# Substitutions in a nanobody against a Streptomyces thioesterase

The target is a Streptomyces thioesterase: MTFFTFECPIRWSDMDANGHVNNAVYARYLEETRVNMFADLVPSDPQERLRQNFVVSEQTMKFLQPLVYRTEPVAIVARVTGMKAVSFSLECEIQDDQATYLKASTLMAAYDSTQGRVRRLTAAERDSLSRFTECRDSLAA

The starting nanobody, numbered sequentially rather than by an antibody scheme: QVQLQESGGGLVQAGGSLRLSCAASGSTFLRIVIGWYRQAPGKQREFVAISLAEEPYYAGSVKGRFTISRDNAKNTVYLQMNSLEPEDTAVYYCNVQRGRNQYWGQGTQVTVSA

All structures and binding effects here are computed, not measured.

## I32R, V33D, E54M, R100T

Binder Val33 rests on target Phe3, Thr5 and Val77, while binder Arg100 meets target Phe4, Asn36 and Arg131. The binder's Ile32 and Glu54 make little contact. The prediction for these substitutions: a far worse binder. No reliable pose emerges, possibly because aspartate puts a charge against a largely nonpolar patch.

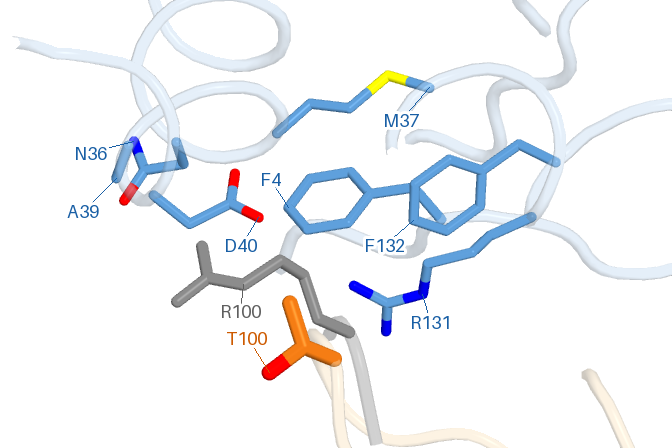
R100T overlaid on the parent's pose near target Phe4, Asn36 and Arg131, with the old side chain gray, the new orange and target residues blue. The close-ups each come from a single predicted structure, whose polar contacts are dashed; the description keeps to bonds found in a majority of the models.

## I32G, I50S, Y57Q

Binder Ile50 and Tyr57 both cover target Met1 and Phe3, whereas binder Ile32 has no steady partner. The mutant is predicted to stick far worse than the parent. It cannot be placed with confidence, and lost nonpolar cover over target Phe3 is a plausible cause.

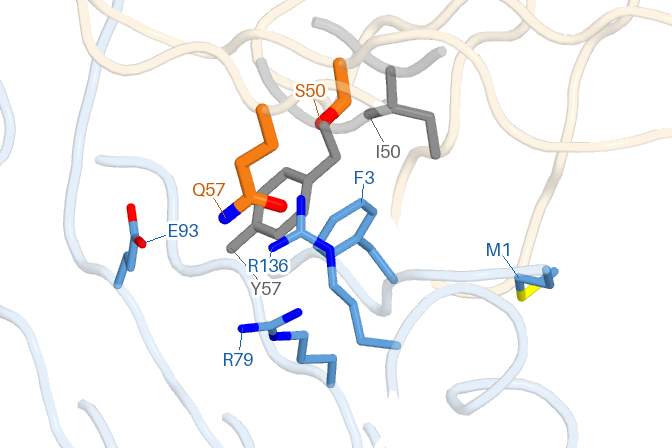
Y57Q and I50S beside target Met1, Phe3 and Arg79.

## V33I, I50S, Y57W

All three original binder residues touch target Phe3. Predicted affinity turns out far lower, with no dependable pose. Serine at binder position 50 recurs from the previous mutant, but extra bulk at 33 or 57 could equally be responsible.

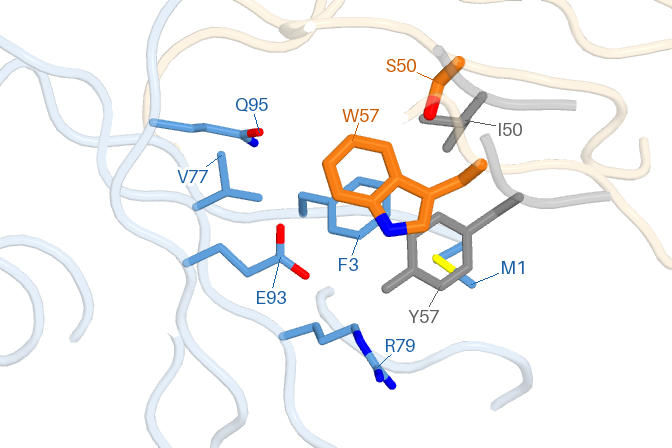
Y57W and I50S near target Met1, Phe3 and Val77.

## V33M, L52S, Q97W, R100M

Binder Val33 and Leu52 lie against target Phe3. Binder Gln97 hydrogen-bonds to the target backbone at Met1 and Phe3, as binder Arg100 does at Asn36. Modelled engagement wanes sharply, and the pose is uncertain. Losing side-chain hydrogen bonds at 97 and 100 may contribute.

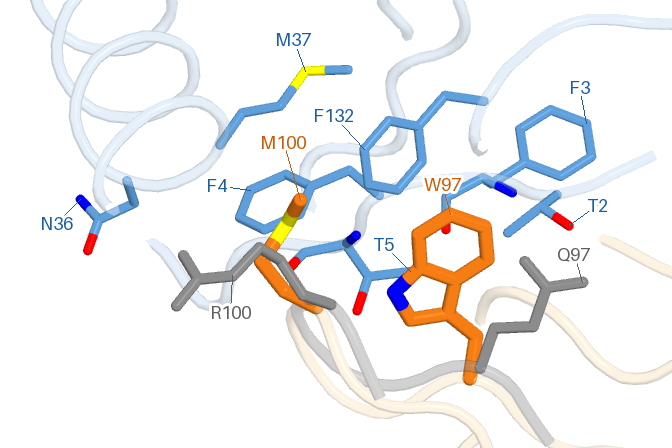
R100M and Q97W overlaid on the parent's pose near target Thr2, Phe3, Phe4 and Asn36.

## R31K, A53I, E54N

Binder Arg31 touches target Pro73 and Ala75 but sits near the like charge of target Arg70. Binder Ala53 contacts target Gln95, and binder Glu54 grazes target Thr100. Here the substitutions raise predicted binding, and the mutant becomes the parent.

Binder Ile53 keeps the backbone hydrogen bond to target Gln95 and extends over Asp96 and Asp97. Binder Leu52 gains target Val77 and Gln95, although some packing on target Met1 and Thr5 goes. The new Lys31 and Asn54 touch little. Broader CDR2 packing and less charge repulsion are likely reasons, though neither is isolated.

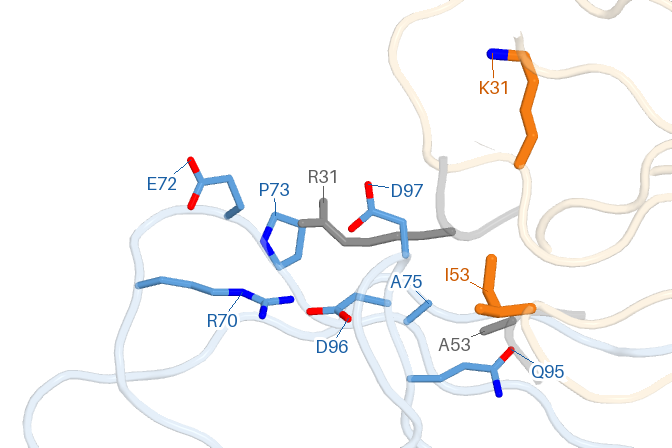
A53I and R31K with target Arg70, Pro73, Gln95, Asp96 and Asp97.

## L30E, L52W, A59D, G99A

Binder Leu30 touches target Asp96, and binder Leu52 sits among target Phe3, Val77 and Gln95. Binder Gly99 pairs its backbone with target Thr5, while binder Ala59 is free. Expected engagement is greatly reduced relative to the parent. No clear pose forms, perhaps because neither 52 nor 99 tolerates a change of shape.

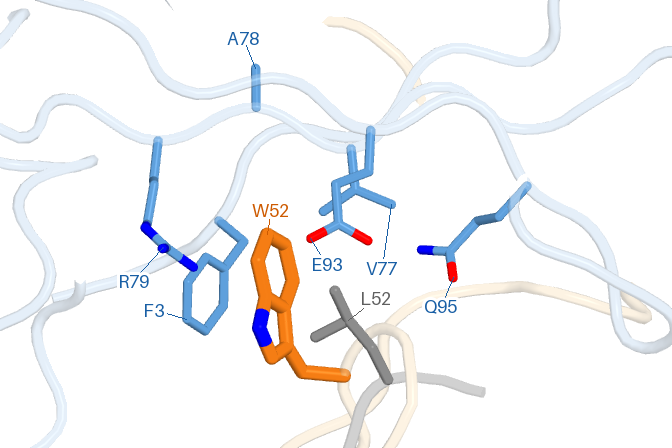
L52W among target Phe3, Val77 and Gln95.

## L30S, L52A, I53T, G99T

Binder Leu30, Leu52 and Gly99 change again, now with Ile53, which spans target Gln95 to Asp97. The computed result: a much weaker binder. Its placement is unresolved. Trimming three nonpolar side chains probably costs packing, and threonine at 99 may disturb the backbone pairing.

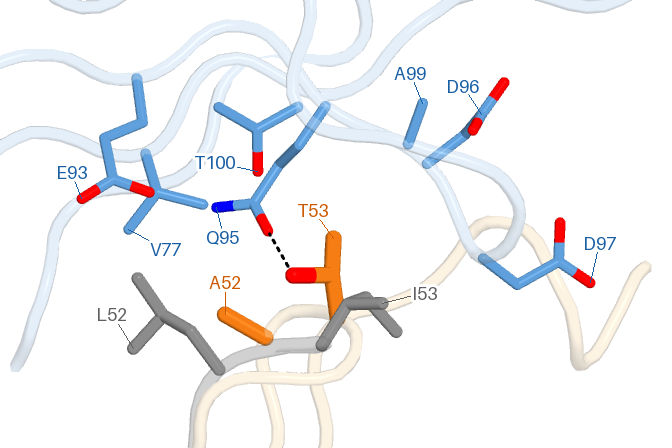
I53T and L52A near target Val77, Gln95 and Asp96.

## V33Y, L52K, I53R

Binder Val33 and Leu52 share target Phe3, and binder Ile53 lies along target Gln95 to Asp97. This mutant is expected to hold the target far less well than the parent. There is no trustworthy pose, suggesting that nearby target acids do not compensate for replacing compact nonpolar residues with bulky or positive ones.

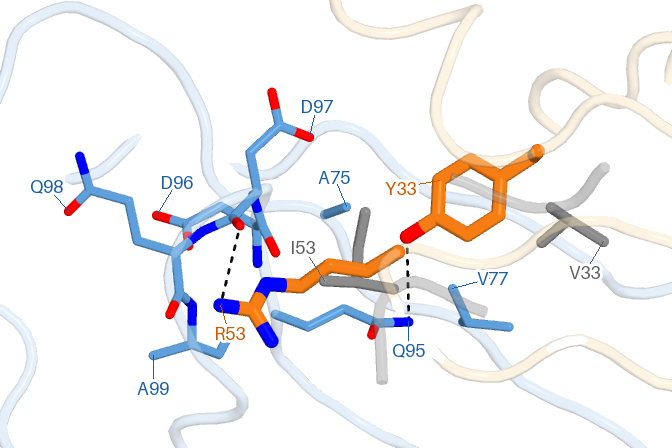
I53R and V33Y with target Val77, Gln95, Asp96 and Asp97.

## K31R, I53V, E55T, R98Y

Binder Lys31 is free, and binder Ile53 covers target Gln95 to Asp97. Binder Glu55 pairs with target Lys103 but lies near target Glu93, while binder Arg98 pairs with target Glu7. Predicted affinity comes out about unchanged, so the parent stays.

Binder Arg31 now makes the salt bridge to target Glu7, to which binder Tyr98 hydrogen-bonds. Binder Thr55 bonds to target Glu93 and Gln95, but binder Val53 falls short of target Asp97. Gains and losses may cancel.

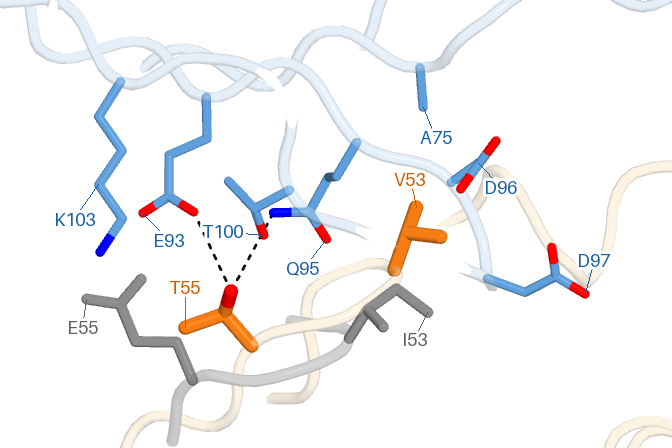
I53V and E55T beside target Glu93, Gln95, Asp96 and Lys103.

## V33Y, L52R, Q97L

Binder Val33 and Leu52 flank target Phe3, whose backbone bonds to binder Gln97. Predicted engagement falls steeply, leaving no credible pose. Leucine cannot make glutamine's side-chain hydrogen bonds, and the two larger residues may crowd the target's ring.

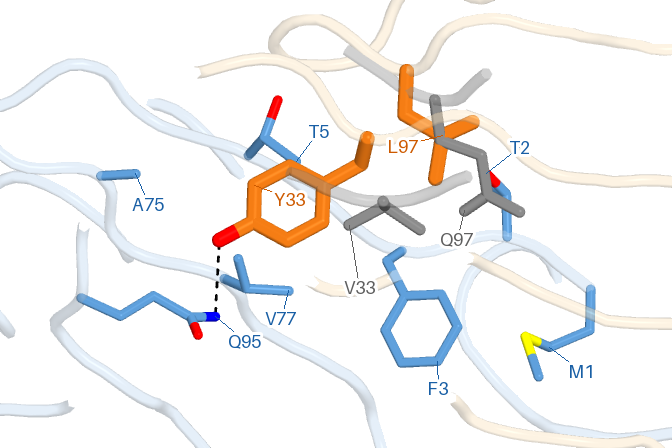
Q97L and V33Y near target Met1, Thr2, Phe3 and Thr5.

## L52F, I53N, Y58L, R100K

Binder Leu52 and Ile53 meet at target Gln95, and binder Tyr58 has no steady contact. Binder Arg100 touches target Phe4, Asn36, Arg131 and Phe132. Here the substitutions greatly lower modelled binding. Without a settled pose the cause is unclear, though disturbed packing at 52 and 53 would fit.

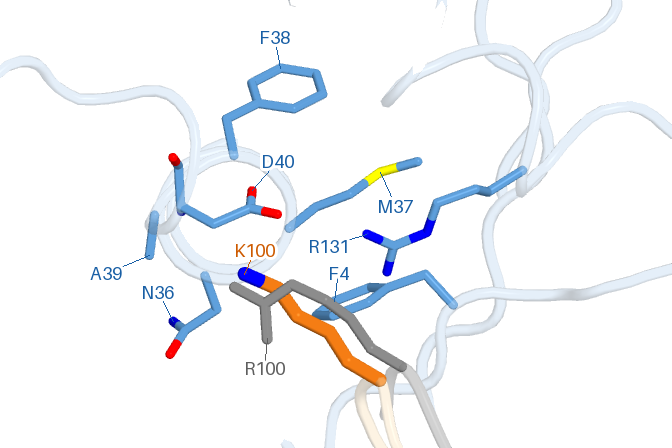
R100K near target Phe4, Asn36, Asp40 and Arg131.

## I32Y, I50L, Y57D

In this parent, binder Ile32 contacts target Ala75, Val77, Gln95 and Asp96, while binder Ile50 and Tyr57 touch target Phe3. Computed engagement is reduced relative to the parent.

Binder Tyr32 only brushes target Glu7, binder Leu50 covers target Met1 and Phe3, and binder Asp57 pairs with target Arg136. Losses elsewhere may outweigh that new salt bridge: binder Leu52 leaves target Val77 and Gln95, and binder Arg98 loses its bridge to target Glu7.

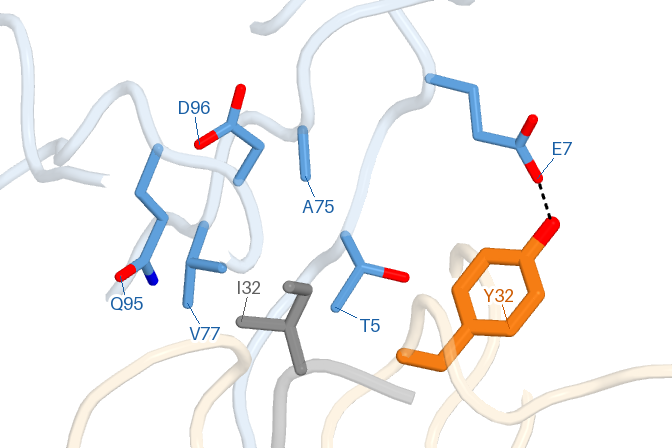
I32Y with target Glu7, Ala75, Val77 and Gln95.

## L30S, I50V, E55T, Y57E

Binder Leu30 touches target Asp96, binder Ile50 and Tyr57 cover target Phe3, and binder Glu55 lies near target Glu93 and Lys103. The prediction: a better binder, which becomes the parent.

Binder Glu57 forms a salt bridge with target Arg79, despite nearby target Glu93. Binder Thr55 hydrogen-bonds to target Gln95, binder Val50 keeps target Phe3, and binder Ser30 is free. Moving the negative charge from 55 to 57 while keeping 50 nonpolar plausibly suits this surface.

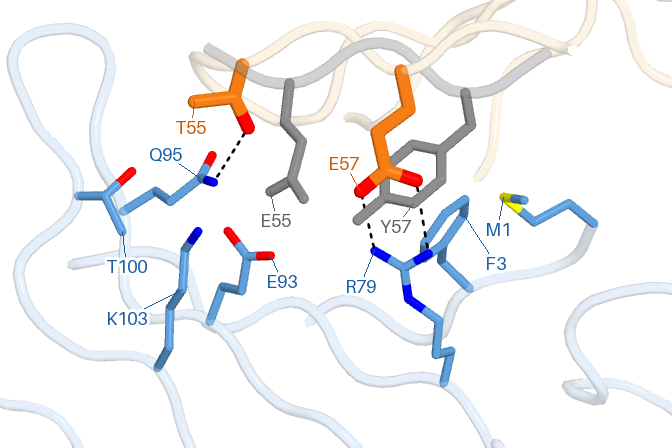
Y57E and E55T beside target Arg79, Glu93, Gln95 and Lys103.

## T28G, I32S, R100K

Binder Thr28 and Ile32 lack steady contacts in this parent. Binder Arg100 touches target Phe4, Asn36 and Phe132, close to the positive target Arg131. The mutant is predicted to stick better than the parent and replaces it.

Binder Lys100 lies against target Phe4 and Met37, bonds to the latter's backbone and forms a salt bridge with target Asp40. The new Gly28 and Ser32 have no steady partners. Trading repulsion for attraction is the likely gain, although indirect CDR1 effects cannot be excluded.

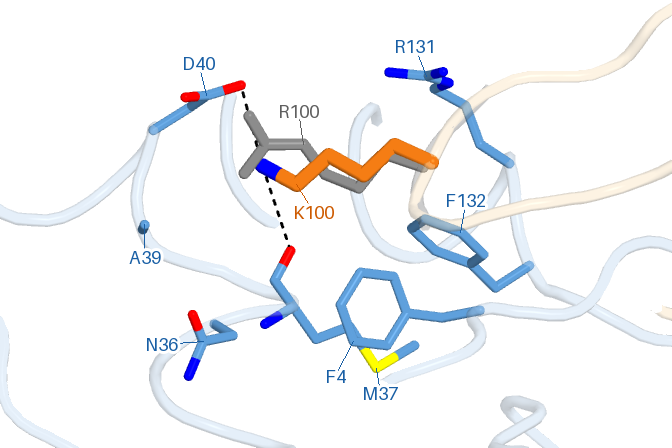
R100K among target Phe4, Met37, Asp40 and Arg131.

## I53V, N54Q, K100R

Binder Ile53 now covers target Ala75, Val77, Gln95 and Asp96. Binder Asn54 hydrogen-bonds to target Gln95, Asp96, Ala99 and Thr100, and binder Lys100 pairs with target Asp40. Predicted affinity turns out lower.

Binder Val53 loses target Val77, and binder Gln54 keeps only the hydrogen bond to target Gln95. Binder Arg100 retains the salt bridge but again approaches target Arg131. Each could contribute.

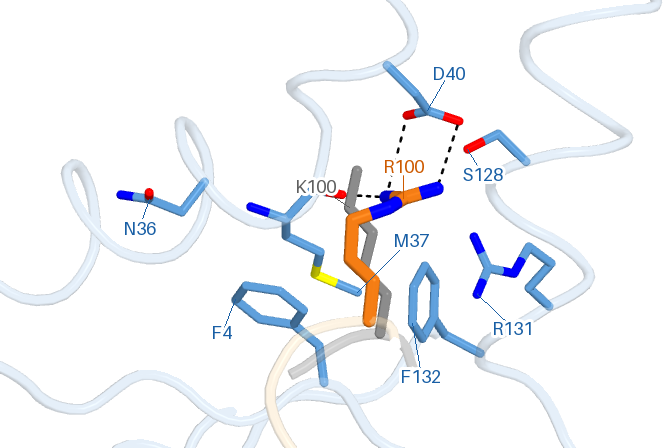
K100R near target Met37, Asp40, Arg131 and Phe132.

## K31R, L52S, E57A, Q102N

Binder Lys31, Leu52, Glu57 and Gln102 contact target Glu7, Phe3, Arg79 and Thr2, respectively. Expected engagement weakens greatly.

Binder Arg31 gains a salt bridge to target Glu7, and binder Ser52 trades target Phe3 for Val77 and Gln95. Binder Ala57 loses the salt bridge, and binder Asn102 scarcely reaches target Thr2. The new contacts apparently cannot repay these losses.

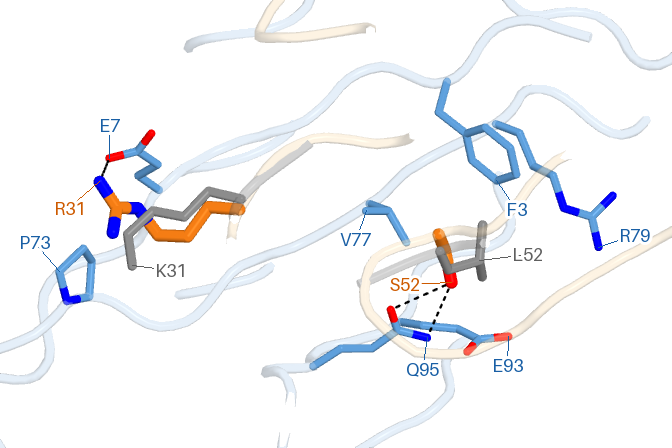
K31R and L52S with target Phe3, Glu7, Val77 and Gln95.

## K31N, I53Y, N54D, K100Y

Binder Lys31 touches target Glu7, binder Ile53 and Asn54 hold the target turn following Gln95, and binder Lys100 pairs with target Asp40. Here the substitutions sharply lower predicted binding.

Binder Asn31 keeps its contact, but binder Tyr53 loses the backbone bond to target Gln95, and binder Asp54 nears the like-charged target Glu93. Binder Tyr100 packs broadly without the salt bridge, and binder Gly99 loses its backbone pairing with target Thr5. Aromatic bulk seems a poor exchange for these polar contacts.

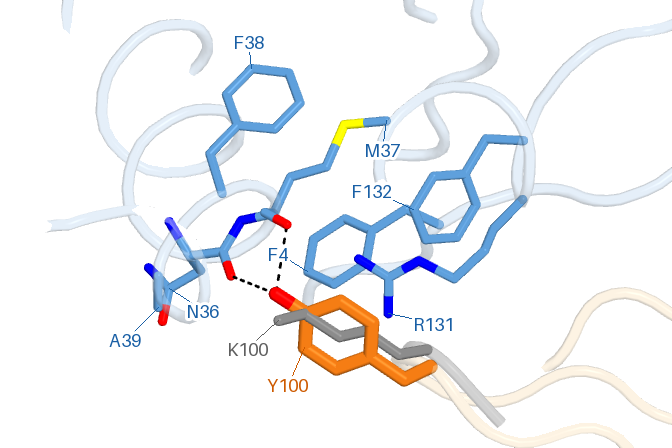
K100Y among target Phe4, Met37, Arg131 and Phe132.

## T28G, L30S, R31K, I32S, I50V, A53I, E54N, E55T, Y57E, R100K

The best design carries these substitutions and is predicted to bind far better than the start, with a confidently modelled interface: QVQLQESGGGLVQAGGSLRLSCAASGSGFSKSVIGWYRQAPGKQREFVAVSLINTPEYAGSVKGRFTISRDNAKNTVYLQMNSLEPEDTAVYYCNVQRGKNQYWGQGTQVTVSA

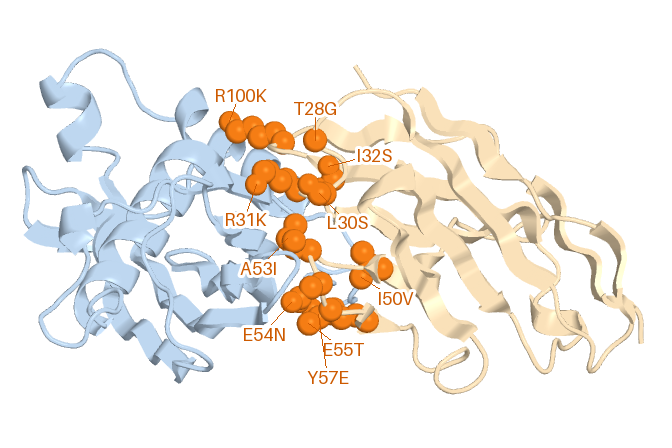
The final complex, with the target pale blue, the binder pale orange and side chains that differ from the start as orange spheres.

## What the target wants

Because substitutions always come in groups, single-position preferences are inferences. The predictions favor aliphatic binder residues at 33, 50 and 52 around target Phe3, with framework Tyr37 and Phe47 holding target Met1. Binder Gln97, Gly99 and Gln102 add hydrogen bonds along the same N-terminal stretch.

Around this core, they favor binder Ile53 for packing on target Ala75, Val77 and Gln95, and small, neutral, polar residues at 54 and 55 for hydrogen bonds. Charge appears most useful where binder Glu57 meets target Arg79 and binder Lys100 meets target Asp40. Binder positions 28, 30 and 32 accept small residues.

The predictions argue against serine at 50, an acid at 54 near target Glu93, and arginine at 100 near target Arg131. Above all, they favor leaving binder Val33, Leu52, Gln97 and Gly99 alone, since every mutant that alters one is predicted to bind far worse.